# A nanobody interface with a Demequina PqqD family protein

A helical phenylalanine, with an aspartate one turn away, marked the site on the Demequina PqqD family protein where a 121-residue nanobody (VHH) was modelled. All structures and binding effects described here, however reasonable they appear, were computed rather than measured.

Target sequence: MTNPATASALHRAQGLAHVDHDDYTVVLNLPRLQEQQSPYIFDGTSFAIWNLIDGTRTQEQIAAELADTYGAPRDQVAPDVDAFIAQLLDLGLVTHDPPSDGSVTPVK

Starting nanobody: QVQLVESGGGVVQPGRSLRLSCAASGFPFSLSAMGWYRQAPGKQRELVARIENLDGITNYADSVKGRFTISRDNSKNTMYLQMNSLKPEDTAVYYCAAKSHVLSTREFNYWGQGTQVTVSS

Here is the predicted structure of the unmutated complex.
């Protein structure tokens, strides 16, 4: 059964500092910097997933695209992508909330 | 809870082969880089082999290149180290390692308890 939160597109959180390279990226979560012992580095498969998180894909679409890219079975990949996305959400690096369009809307 | 359990160690004669296994649980295995380290008595622990997650890119210490092969089976959450042409200097405790938090900038964060490999006549 599809969780409604996993059916909405994923966005990178606002306030992240990053340095992008050809095959990896380095990220600081500035709003939560005191919780971060060192920069996060997304390389390998984590880099591939991070690059797919651009506001246009649901969690299911990310898992499907990753499985296709690497020729891996969807049922093998999807649970691990779900766990990884849950980690990104917990760390405040990713959100389901779309960016503000400039309106004054209460932020939860 | 992350668990890494090594098996397959033992005592063998020089020139023989062993295959180590590392059974893993409690983290997104297919997305995590994994590796084998070894430590001989009185020496520092050293990287033997590393395997990346889905793309499977491998790296080896020069001392084992061409003799050892790291592999993984993501369907079984298991990593392997095939050790061919074993030499007495390969004698060590071999440790399975993983990055259970794929966002860490640190090297491997989780370690098994180790399995002894002894190569002697």
């Amino acid at each position: 059964m599809t969780n409604p939160a996993t059916a909405s597109a994923l966005h990178r959180a606002q306030g992240l500092a990053h340095v992008d390279h050809d095959d990896y990226t380095v990220v600081l979560n500035l709003p939560r910097l005191q919780e971060q012992q060192s920069p996060y580095i997304f390389d390998g498969t984590s880099f591939a997933i991070w690059n797919l998180i651009d506001g246009t894909r649901t969690q299911e679409q990310i898992a499907a695209e990753l499985a296709d890219t690497y020729g891996a079975p969807r049922d093998q990949v999807a649970p691990d992508v779900d766990a990884f996305i849950a980690q990104l959400l917990d760390l405040g690096l990713v959100t389901h909330d779309p960016p503000s369009d400039g309106s004054v809307t209460p932020v939860k | 809870q992350v668990q890494l359990v090594e098996s397959g160690g033992g005592v063998v004669q020089p020139g023989r082969s062993l295959r180590l296994s590392c059974a893993a649980s409690g983290f997104p295995f297919s997305l995590s880089a994994m590796g084998w380290y070894r430590q001989a008595p009185g020496k520092q622990r050293e990287l033997v082999a590393r395997i990346e997650n889905l793309d499977g890119i491998t790296n080896y210490a020069d001392s084992v290149k061409g003799r050892f092969t790291i592999s993984r089976d993501n369907s079984k959450n298991t990593m392997y180290l095939q050790m061919n042409s074993l030499k007495p200097e390969d004698t060590a405790v071999y440790y399975c390692a993983a990055k259970s938090h794929v966002l860490s900038t640190r090297e491997f964060n989780y370690w098994g308890q180790g399995t002894q490999v002894t190569v002697s006549s």

Numbering was sequential along each chain and followed no antibody scheme. Each step made one edit to the parent, the best design up to that point.

## CDR1 and the helix bearing target D80

Step 1, S30E, replaced a binder serine that hydrogen-bonded to target D80 through both backbone and side chain. The variant was predicted to bind worse. It could not be placed reliably, but a longer, negatively charged side chain probably fitted poorly beside the aspartate.

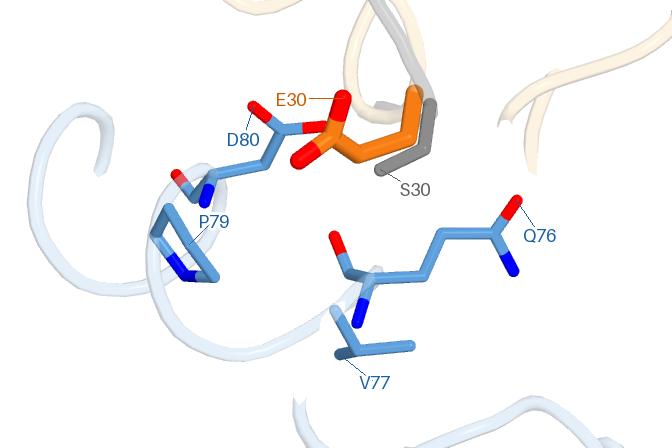
S30E laid onto the parent's pose, with the old side chain gray, the new one orange, and target Q76, V77, P79 and D80 blue. Each close-up shows one of several predicted models, with close polar atoms joined by dashes; the description keeps to bonds found in a majority of the models.

In step 2, P28K altered a proline resting against target D80. Predicted binding was reduced. No dependable pose emerged to show lysine pairing with the aspartate; proline's rigidity may have helped shape the loop.

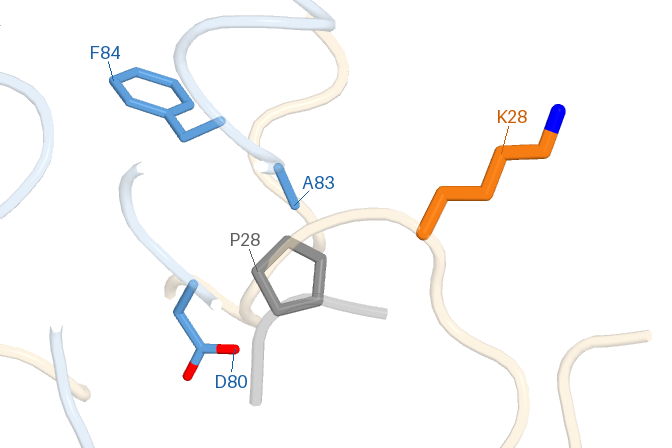
P28K laid onto the parent's pose, near target D80, A83 and F84.

Step 3 applied L31D to a leucine lying against target T45, I49, D80 and F84. This design was predicted to bind worse. Its placement was uncertain, although burying a carboxylate in that partly hydrophobic patch would likely be costly.

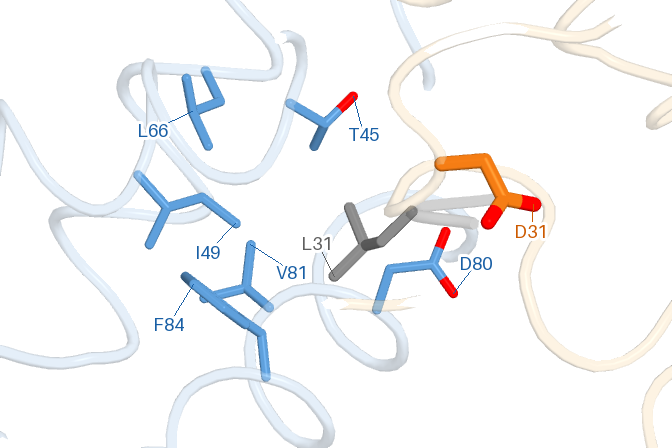
L31D with target T45, I49, L66, D80, V81 and F84.

Step 4, S30N, returned to the serine bonded to target D80. The edit reduced predicted binding and left the pose unresolved. Since neutral asparagine lost ground as glutamate had, serine's small size and bonding geometry probably mattered beyond charge alone.

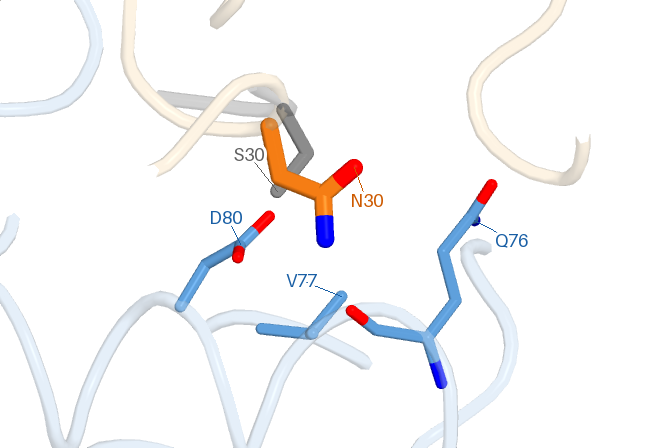
S30N laid onto the parent's pose, beside target Q76, V77 and D80.

## CDR3 and the strand around target Y40

Step 5, L103S, exchanged a leucine that leaned on target Y40. Predicted binding was improved, and the variant became the parent. S103 formed a backbone-to-backbone hydrogen bond with target I41, while binder V102 gained contact with Y40. The smaller side chain may have let the loop settle against the strand.

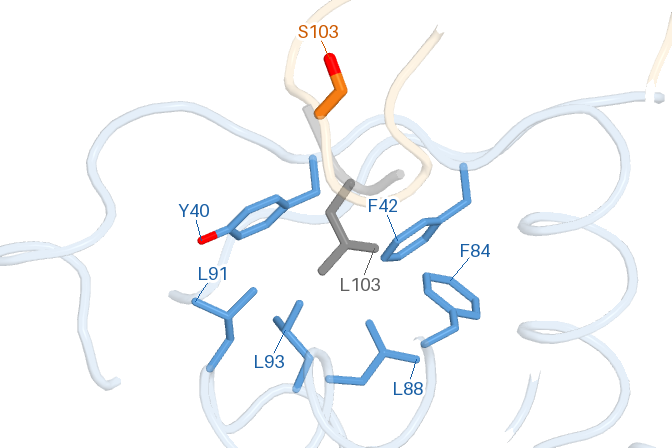
L103S with target Y40, F42, F84, L88, L91 and L93.

In step 6, V102S changed the valine nestled against target Y40, F84 and Q87. The variant was predicted to bind far worse. No trustworthy pose was obtained, but a small polar side chain was presumably a poor substitute for valine against the aromatic rings.

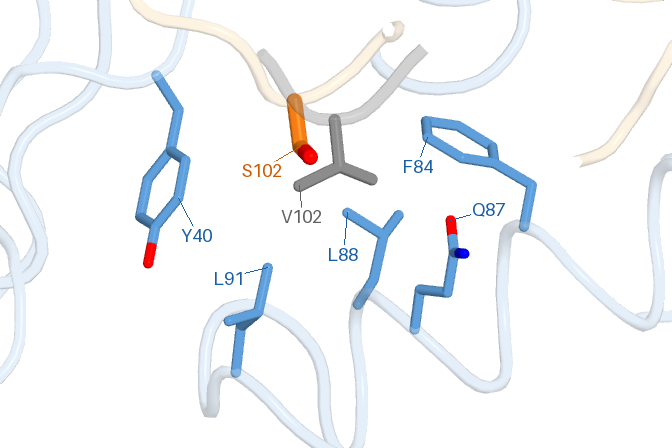
V102S with target Y40, F84, Q87, L88 and L91.

Step 7, T105W, enlarged a residue that only grazed target I41. Predicted binding was reduced. Tryptophan lay against I41, and binder V102 gained target F42 but lost Q87, suggesting that the bulky ring shifted the loop unfavorably.

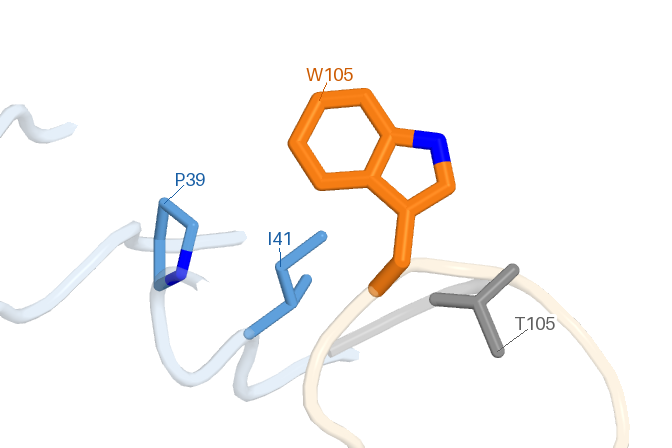
T105W with target P39 and I41.

Step 8, S104T, added a methyl group to a serine in marginal contact with target S38, P39 and I41. Predicted binding was essentially unchanged, so the parent was retained. Threonine packed against S38, P39 and Y40, contacts that brought no evident benefit.

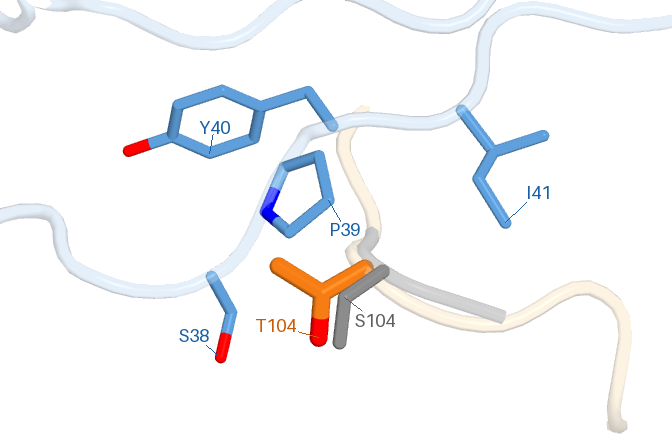
S104T with target S38, P39, Y40 and I41.

## CDR1 between target T45 and D80

Step 9 repeated L31D in the parent carrying S103, where the leucine touched target T45, I49, D80 and V81. The variant was again predicted to bind worse. D31 lay near the like-charged D80, and binder P28 and S30 lost their contacts with that residue. Binder H101 gained target T45 and binder R106 formed a salt bridge to target D23, but these apparently did not offset the repulsion and lost packing.

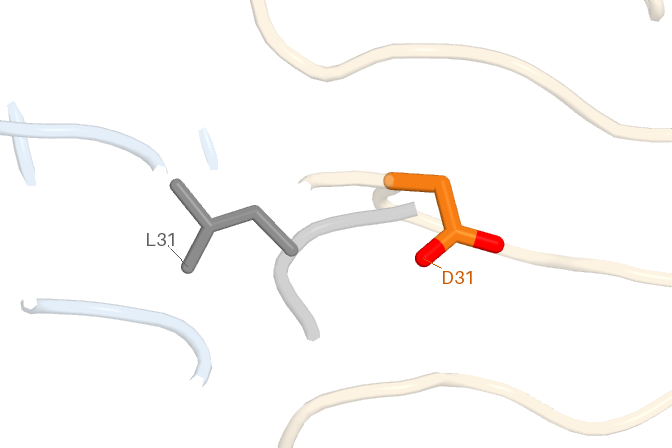
L31D, with the parent binder laid onto the variant's pose.

## CDR3 around target D43 and S46

Step 10, R106V, removed an arginine that lay along target Y24, I41 and D43 and formed a salt bridge with D43. The edit reduced predicted binding. Valine merely brushed D43 and was probably too short to cover Y24 and I41.

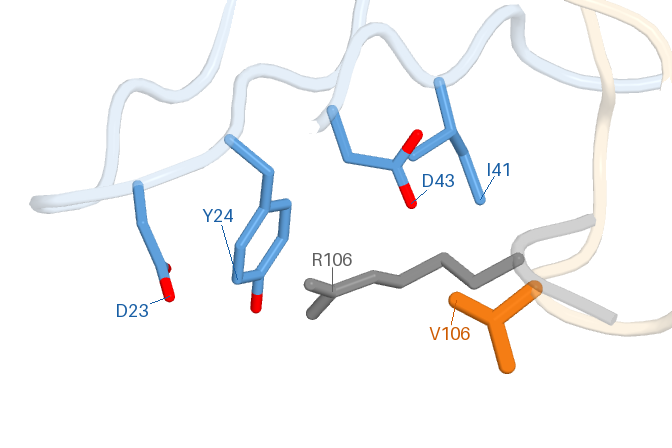
R106V with target D23, Y24, I41 and D43.

In step 11, K99R replaced a lysine that was also salt-bridged to target D43. The variant was predicted to bind about as well as the parent and was not carried forward. Arginine kept the bridge and added a hydrogen bond to the backbone of target I41, suggesting that either positive side chain sufficed.

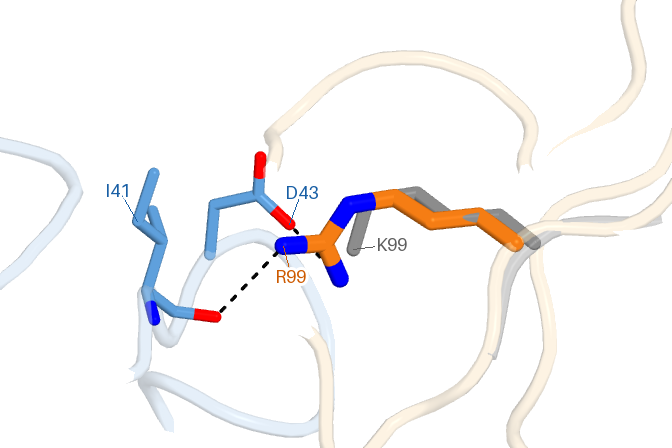
K99R with target I41 and D43.

Step 12, R106Y, put an aromatic ring in place of the arginine spanning target Y24, I41 and D43. Predicted binding was reduced. Tyrosine retained only the packing on I41, perhaps because a rigid ring could not follow the path of the flexible arginine.

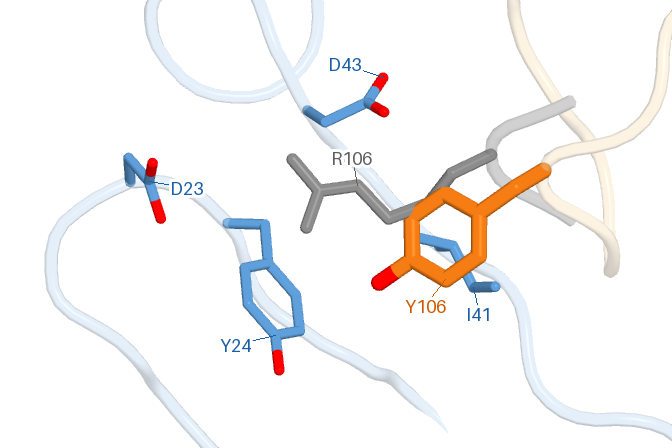
R106Y with target D23, Y24, I41 and D43.

Step 13 applied H101L to a histidine in contact with target S46 and F84. This design was predicted to bind better and became the parent. Leucine kept both contacts and added a hydrogen bond from its backbone to S46, although binder L31 lost touch with target I49. A nonpolar side chain plausibly suited the phenylalanine better than the polar imidazole had.

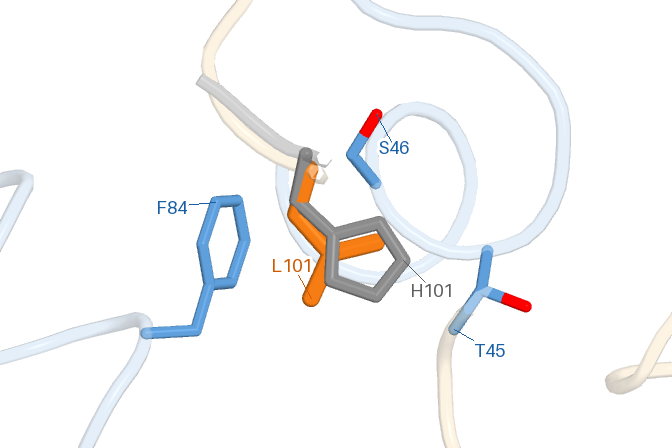
H101L with target T45, S46 and F84.

## The flanks of the site, at target Y70 and Y24

Step 14, L31F, enlarged the CDR1 leucine, which now touched target T45, D80 and V81 and hydrogen-bonded to T45 through its backbone. Predicted binding was greatly reduced. Phenylalanine kept those interactions and also reached target I49, L66, Y70 and V77, so the contacts alone did not explain the loss. The ring may have crowded the helices; together with L31D, this suggested a need for a hydrophobic residue of moderate size.

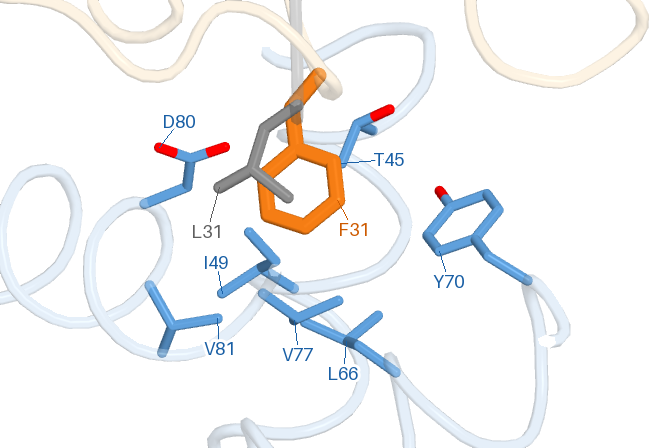
L31F with target T45, I49, L66, Y70, V77, D80 and V81.

In step 15, R106M replaced the CDR3 arginine, which in this parent formed salt bridges with target D23 and D43 and packed against Y24, I41 and D43. Predicted binding was about the same, and arginine was retained. Methionine made no salt bridges but still covered Y24 and I41. Because valine and tyrosine had both lost Y24, a long, flexible chain reaching that ring appeared to matter more than charge.

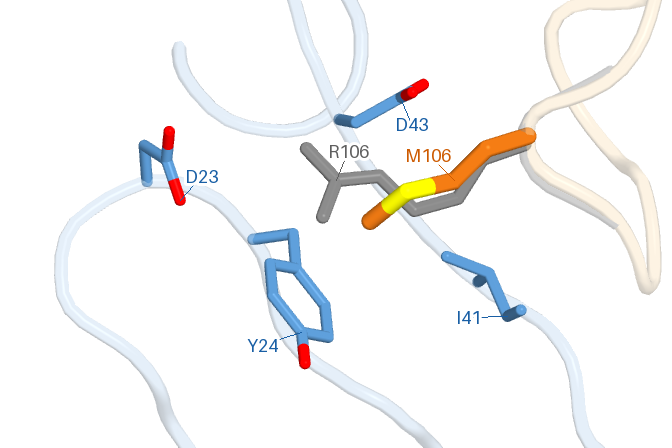
R106M with target D23, Y24, I41 and D43.

Step 16, D55S, changed a CDR2 aspartate that had touched target Y70 in the starting design but had no consistent contact in the parent. The variant was predicted to bind far better, and the edit was kept. Serine rested against Y70. A small neutral residue probably approached the ring more easily than a strongly hydrated carboxylate, although this contact alone hardly explained so large an effect.

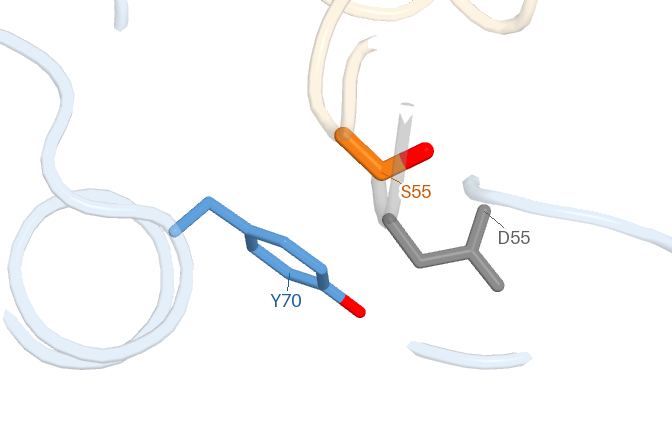
D55S with target Y70.

## The whole interface

The best design combined L103S, H101L and D55S. It was predicted to bind far better than the starting nanobody, and its interface was modelled with confidence.

Final nanobody: QVQLVESGGGVVQPGRSLRLSCAASGFPFSLSAMGWYRQAPGKQRELVARIENLSGITNYADSVKGRFTISRDNSKNTMYLQMNSLKPEDTAVYYCAAKSLVSSTREFNYWGQGTQVTVSS

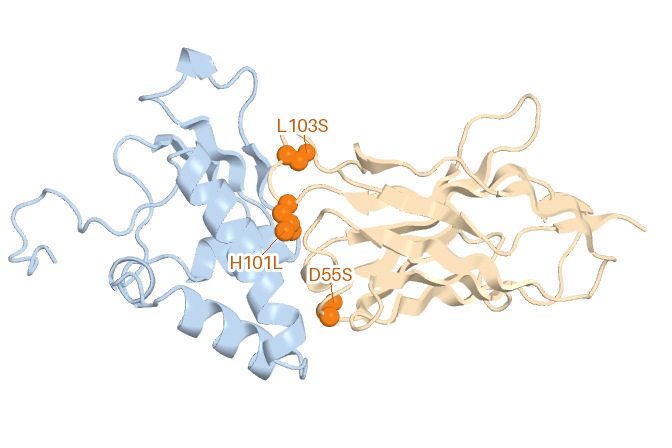
The final complex, with the target pale blue, the binder pale orange, and the side chains changed by D55S, H101L and L103S as orange spheres.

The predictions favored a binder that covered target F84 with aliphatic CDR3 side chains, leucine at 101 and valine at 102, with the valine also reaching target Y40, Q87 and L91. Beside them they favored a small residue, serine, at 103, whose backbone paired with target I41. Lysine or arginine served at 99 opposite target D43, and a long, flexible arginine or methionine served at 106 across target Y24 and I41.

In CDR1, they favored proline at 28 and serine at 30 against target D80, with leucine at 31 between the helices. In CDR2, binder L54 and a small neutral residue at 55 covered target Y70.

They disfavored acidic residues at binder positions 30, 31 and 55, lysine at 28, asparagine at 30, serine at 102 and valine at 106. The aromatic replacements at 31, 105 and 106 were also predicted to bind worse, even where they touched more of the target.